Tuning a minibinder against DNA protection during starvation protein

The starting design was a 64-residue minibinder that laid two helices against a mostly helical patch of its target, DNA protection during starvation protein from Bacillota. Every structure and outcome here was computed, not measured.

Target sequence: MKNVQEVNKYLANLAIWNVKLHNLHFNVVGSQFVPTHEYLESVYDNAFEYYDAVAELLKMKGEEPVVRVSEYLKIASIEELDGRNFSVKEVYEILQGDFKLMSDLALAIRSAADEEDNFALVSLMEDHLAYYEKQLWFLRASLA

Starting binder: SHHHSLSKEEREKLYEQMEELMEEFEEMKKDLKKKGGGDSDEEYDKAWYKFIKRFLRLQKKLKQ

Predicted structure:
């Protein structure tokens, strides 16, 4: 497959994002923090599921997933945050940015996979894109 | 436990419920905007809390 580097970037993003989502989960404050705390848990659980599926797909295609955290830090485009308090609104604004970034990357991967008739990767990215679209819809409703 | 199998019909009903949830929240926001003032802030916060909780429940059901 020709797009291994971009898929590994997506894999690295999922790994780094899991840690970032836990930071937000630990440190969210405000009147809505309880349901937002639960929402963040749903997101990092999903990111871990996606991480596993993407790495497995690379292996099934005879490719090697990047598996070292030190390499993830070099190639990921998700930005880490220092530990601090985050308001609920700030959390949702950060998530909007992250979901958009992940969605754009998944779409690019889907497009390249489609050109190669890599139907397994196309199908996987379509599942991810549907999830990201639903989250962005929820976040728009919450911030509007 | 895992929901390893939703029928197409069951999945479509959950999507309809999610659309209804979004519309209900938009209508609630519009209604509270017409009332205005500080009393509507408390009502808004309670509605927002319920909105997030319902979204999470529907999403959990769809994740199979």

The binder's first helix ran along the target's Lys134, Trp137, Phe138 and Ala141. Its second helix covered the target's Gln32, Pro35, Tyr39 and Phe138, and formed salt bridges to target Glu38 and Glu49. Below, changed residues are always the binder's, and the partners they touched are the target's.

1. Met18→Arg + Tyr44→Glu + Phe55→Tyr. Met18, on the first helix, rested on Trp137. On the second, Tyr44 grazed Ser142 and Ala144, and Phe55 lay against Tyr39, Gln135 and Phe138. With these changes, the binder was predicted to hold the target far less firmly. No reliable pose emerged, perhaps because two hydrophobic contacts had become more polar.

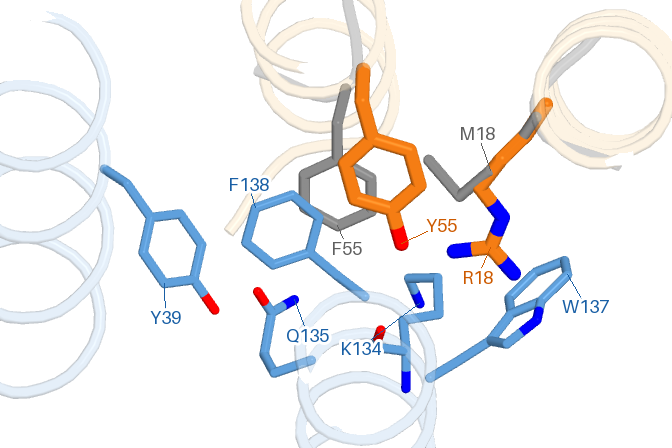
Phe55→Tyr and Met18→Arg overlaid on the baseline pose, with old side chains gray, new ones orange, and target residues including Tyr39, Trp137 and Phe138 blue. These views use one predicted model apiece and draw its polar contacts as dashes; the text goes by what most predictions agree on, which may be fewer bonds.

2. Tyr49→Leu + Ile52→Met + Leu56→Ile. Along the second helix, Tyr49 touched Gln32 and Pro35, Ile52 spanned Pro35 and Phe138, and Leu56 met Glu38 and Tyr39. Relative to the baseline, predicted binding deteriorated sharply. The binder could not be placed with confidence, suggesting that shape mattered here as well as hydrophobicity.

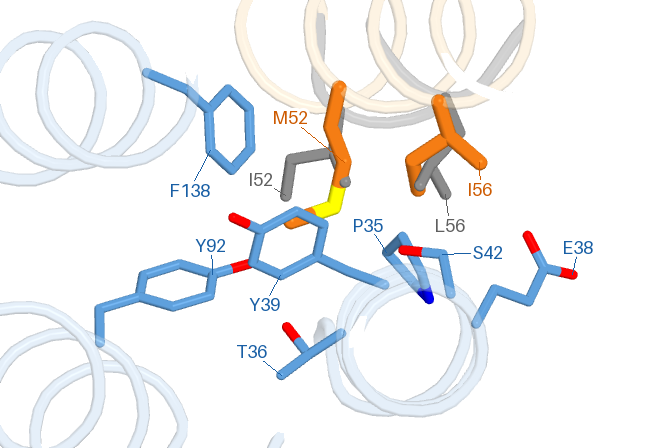
Ile52→Met and Leu56→Ile near target Pro35, Tyr39 and Phe138.

3. Trp48→Asn + Ile52→Gln + Gln59→Asn. Second-helix Trp48 contacted Gln32, Val88 and Tyr92 and hydrogen-bonded to Ser142. Ile52 sat on Pro35 and Phe138, and Gln59 bonded to Gln135. The combination made for a worse predicted binder. Asn48 hydrogen-bonded to Gln32, Gln52 to Tyr92 and Ser142, and Asn59 to Ser42 and Gln135. These bonds apparently could not repay the loss of the ring's packing and of binder Lys53's salt bridge.

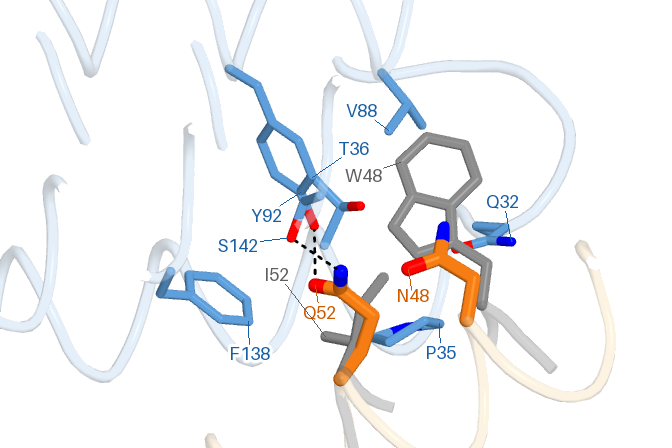
Ile52→Gln and Trp48→Asn near target Gln32, Tyr92 and Ser142.

4. Met18→Asn + Ile52→Tyr + Phe55→Ile. Met18 leaned on Trp137, while Ile52 and Phe55 shared Phe138. This mutant was expected to bind far more weakly. Its placement was uncertain, but tyrosine may have crowded position 52 while the smaller replacements left gaps.

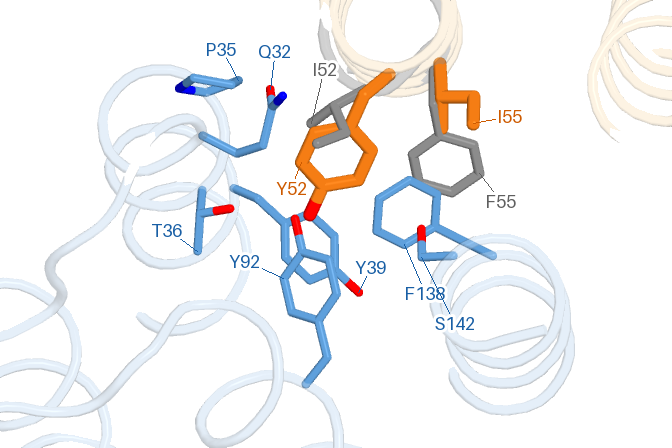
Ile52→Tyr and Phe55→Ile overlaid on the baseline pose, near target Pro35, Tyr39 and Phe138.

5. Met22→His + Lys29→Leu + Phe51→Gln. On the first helix, Met22 covered Trp137 and Phe138, and Lys29 hydrogen-bonded to Ala141's backbone. Second-helix Phe51 touched Phe138 and Ala141. The modelled binder held on much less firmly and had no dependable pose. Polar groups probably suited this aromatic patch poorly, and leucine's side chain cannot donate a hydrogen bond.

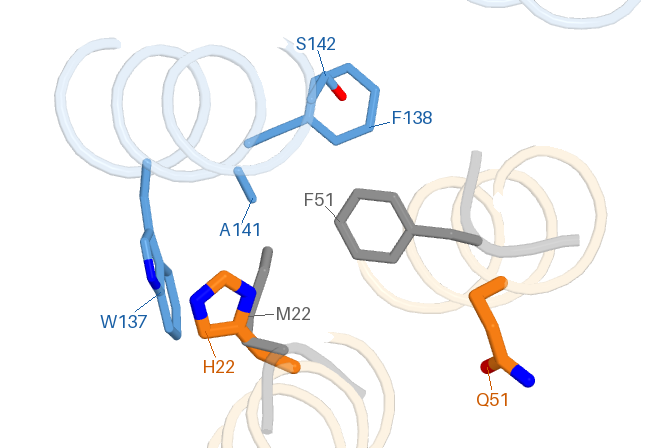
Met22→His and Phe51→Gln overlaid on the baseline pose, near target Trp137, Phe138 and Ala141.

6. Glu19→Gln + Phe55→Met + Leu56→Ile. First-helix Glu19 lay against Trp137, and Phe55 and Leu56 both met Tyr39, with Phe55 also reaching Phe138. Compared with the baseline, computed binding fell steeply. The new contacts could not be trusted, though flexible methionine was plausibly a poor substitute for a flat ring.

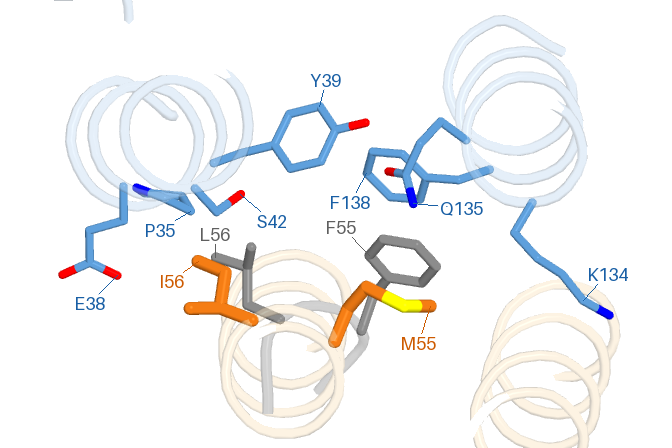
Leu56→Ile and Phe55→Met near target Glu38, Tyr39 and Phe138.

7. Trp48→Phe + Ile52→Thr + Lys53→Met. Trp48 sat among Gln32, Val88, Tyr92 and Ser142, Ile52 touched Pro35 and Phe138, and Lys53 paired with Glu38. This set made for a far better predicted binder and became the baseline. Phe48 gave up Val88 and the Ser142 hydrogen bond but reached Pro35. Thr52 kept isoleucine's partners, and Met53 lay against Pro35 and Glu38 without a salt bridge. Binder Asp45 now bonded to Ser31 instead of Gln32. Smaller side chains may have seated the helix better around Pro35, although no single change can be credited.

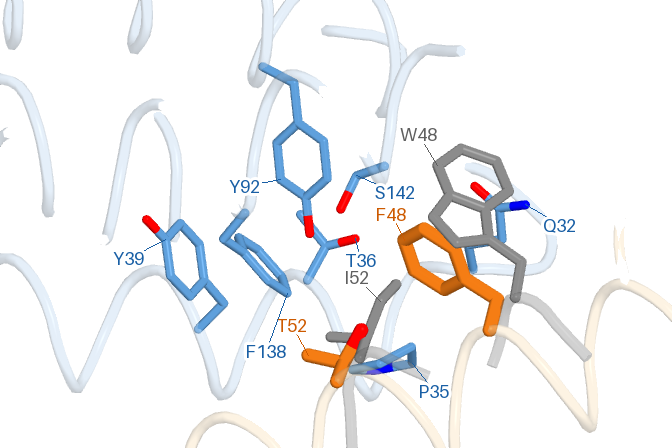
Trp48→Phe and Ile52→Thr near target Pro35, Tyr92 and Phe138.

8. Asp45→Ser + Tyr49→Trp + Thr52→Val. Asp45 hydrogen-bonded to Ser31 in a target loop, Tyr49 covered Val34 and Pro35, and Thr52 met Pro35 and Phe138. For this mutant, predicted binding deteriorated greatly. Ser45 only brushed the loop, Trp49 kept just Pro35, and binder Met53 lost Pro35. Val52 retained threonine's partners, so the losses around it may have mattered more.

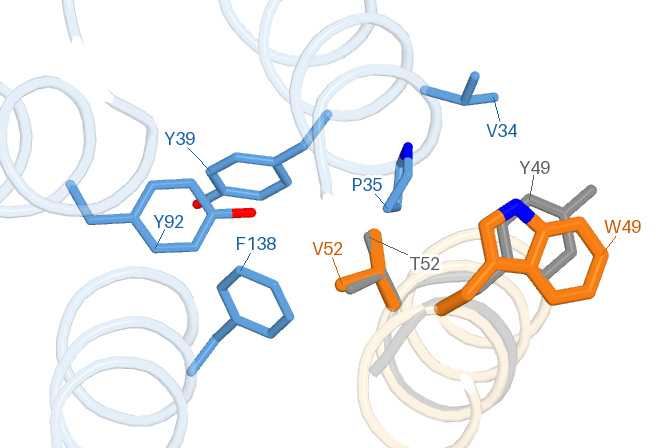
Thr52→Val and Tyr49→Trp near target Val34, Pro35 and Phe138.

9. Met22→Asn + Phe25→Leu + Tyr49→Met. Met22 rested on Trp137 and Phe138, Phe25 on Ala141 a turn later, and Tyr49 on Val34 and Pro35. With these replacements, the predicted grip was far looser. No convincing arrangement appeared, possibly because both helices lost nonpolar surface at once.

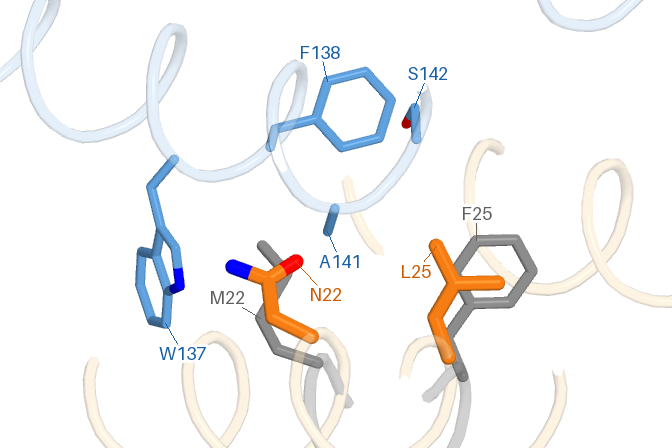
Met22→Asn and Phe25→Leu near target Trp137, Phe138 and Ala141.

10. Phe48→His + Thr52→Phe + Met53→Tyr. The outgoing residues all bordered Pro35. Against the baseline, modelled binding dropped heavily, leaving the pose unresolved. Rings at 52 and 53 may have been too bulky to fit around the proline.

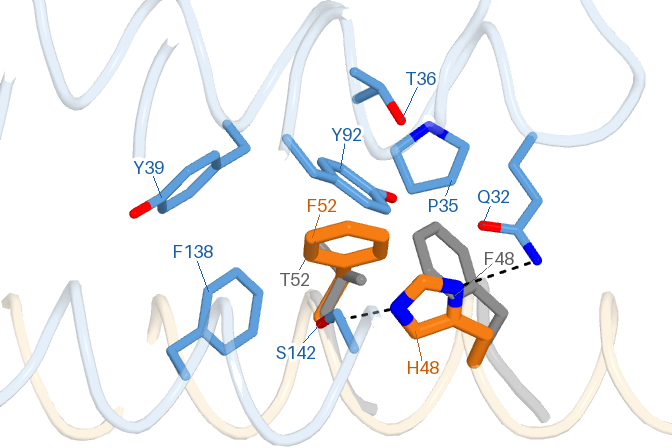
Phe48→His and Thr52→Phe near target Pro35, Tyr92 and Phe138.

11. Thr52→Ser + Leu56→Pro + Gln59→Tyr. Thr52 contacted Pro35 and Phe138, Leu56 met Glu38 and Tyr39, and Gln59 bonded to Gln135. The result was a much worse predicted binder with no clear placement. Proline lacks the backbone hydrogen that helices rely on, so it likely distorted the second helix.

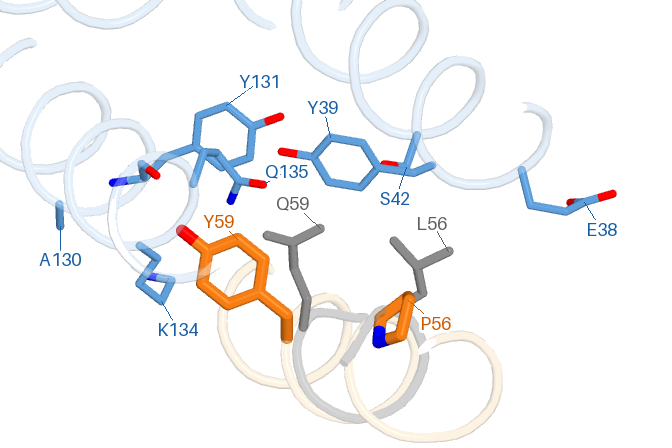
Leu56→Pro and Gln59→Tyr overlaid on the baseline pose, near target Glu38, Tyr39 and Gln135.

12. Met22→Thr + Phe55→Leu + Leu56→Phe. Met22 and Phe55 approached Phe138 from different helices, while Leu56 lay on Glu38 and Tyr39. This mutant's binding was expected to weaken severely. Its geometry stayed uncertain, but moving the ring one position along evidently did not make up for thinner cover over Phe138.

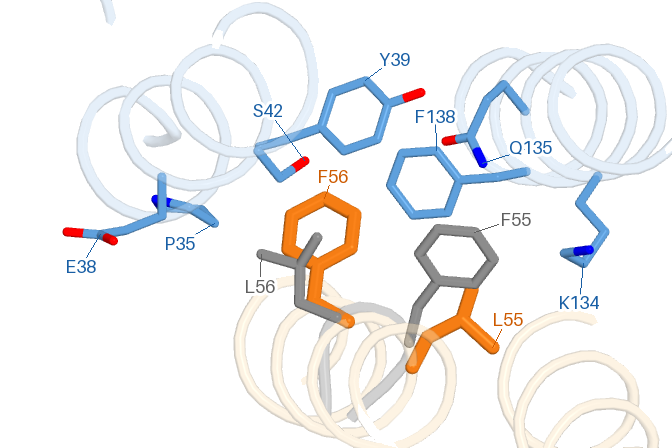
Phe55→Leu and Leu56→Phe overlaid on the baseline pose, near target Tyr39, Gln135 and Phe138.

13. Asp45→Asn + Phe48→Ser + Phe55→His. Asp45 bonded to Ser31, Phe48 touched Gln32, Pro35, Tyr92 and Ser142, and Phe55 met Gln135 and Phe138. The binder was predicted to hold far less tightly. It found no credible pose, probably because two nonpolar rings gave way to polar side chains.

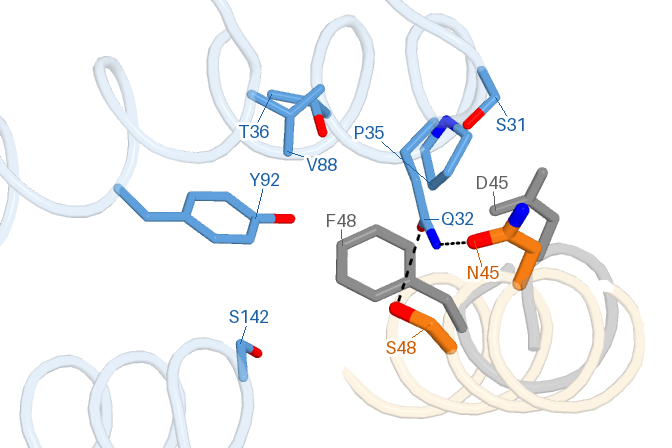
Phe48→Ser and Asp45→Asn near target Ser31, Gln32 and Tyr92.

14. Tyr49→Gly + Phe55→Ala + Leu56→Lys. Tyr49 covered Val34 and Pro35, Phe55 touched Gln135 and Phe138, and Leu56 met Glu38 and Tyr39. Computed binding fell far below the baseline, and contacts could not be assigned. Removing both rings presumably hollowed out the interface, and glycine also tends to destabilize helices.

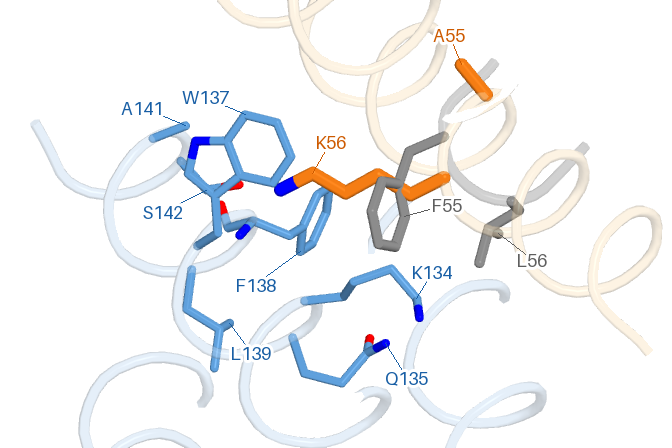
Phe55→Ala and Leu56→Lys overlaid on the baseline pose, near target Gln135 and Phe138.

15. Tyr44→Trp + Phe48→Lys + Tyr49→Ile. Tyr44 skimmed Gln32 and Ser142, while Phe48 and Tyr49 shared Pro35 and reached Tyr92 and Val34 respectively. These changes made for a weaker modelled binder. Trp44 had no consistent partner, Lys48 touched Gln32 and bonded to Ser142's backbone, and Ile49 met Gln32 and Pro35. Lost packing against Tyr92 and Val34 was a likely cost.

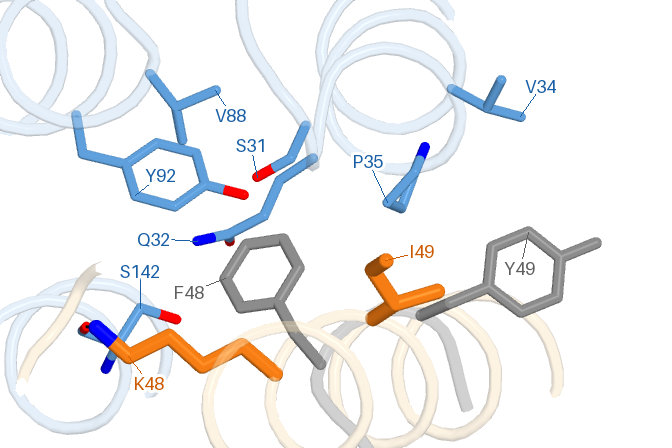
Phe48→Lys and Tyr49→Ile near target Gln32, Pro35 and Ser142.

16. Glu26→Val + Lys33→Arg + Gln59→Glu. On the first helix, Glu26 lightly brushed Ala141 and Ala144, and Lys33 had no lasting contact. Gln59 bonded to Gln135. For this mutant, predicted binding improved, and it became the baseline. Val26 settled on Ala141, Arg33 hydrogen-bonded to Ala144's backbone, and Glu59 kept the Gln135 bond while adding contact with Tyr131 and Lys134. Binder Lys29 also gained a bond to Ser142's backbone. Together, the changes seem to have extended the rim without disturbing the core.

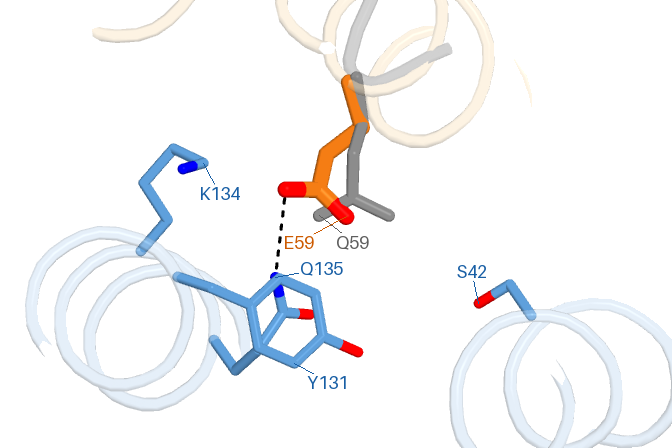
Gln59→Glu near target Tyr131, Lys134 and Gln135.

The best design was mutant 16, which carried Trp48→Phe + Ile52→Thr + Lys53→Met along with Glu26→Val + Lys33→Arg + Gln59→Glu. It was predicted to bind far better than the start.

Final binder: SHHHSLSKEEREKLYEQMEELMEEFVEMKKDLRKKGGGDSDEEYDKAFYKFTMRFLRLEKKLKQ

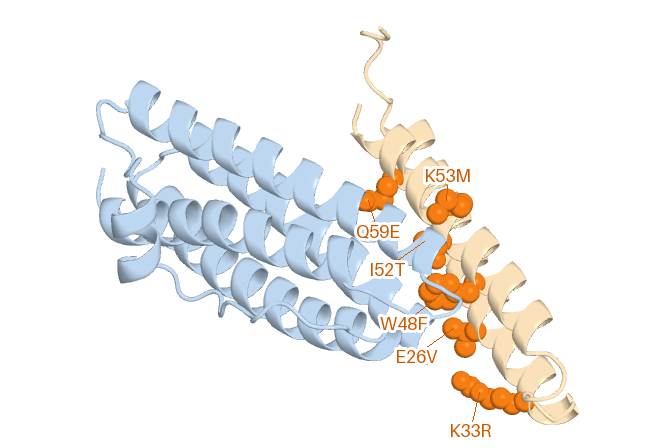
The final complex, with the target pale blue, the binder pale orange, and side chains that differ from the start as orange spheres.

For this target, the predictions favored a closely fitted, largely nonpolar core. Binder Met18, Met22, Phe25, Phe51 and Phe55 covered the target's Trp137, Phe138 and Ala141. Binder Phe48, Tyr49, a compact Thr52 and Met53 surrounded target Pro35, with binder Leu56 on target Tyr39. At the rim, they favored a small hydrophobe at binder position 26, long hydrogen-bond donors at 29 and 33 facing the target's C-terminal backbone, and acidic residues at 45 and 59.

The predictions went against mutants with polar residues at binder positions 18, 22 or 48, rings at 52, or any tested replacement of Tyr49, Phe55 or Leu56, even conservative ones. Because changes always came in groups, these preferences are inferences, but they point toward preserving the core's packing and adding contacts around its edge.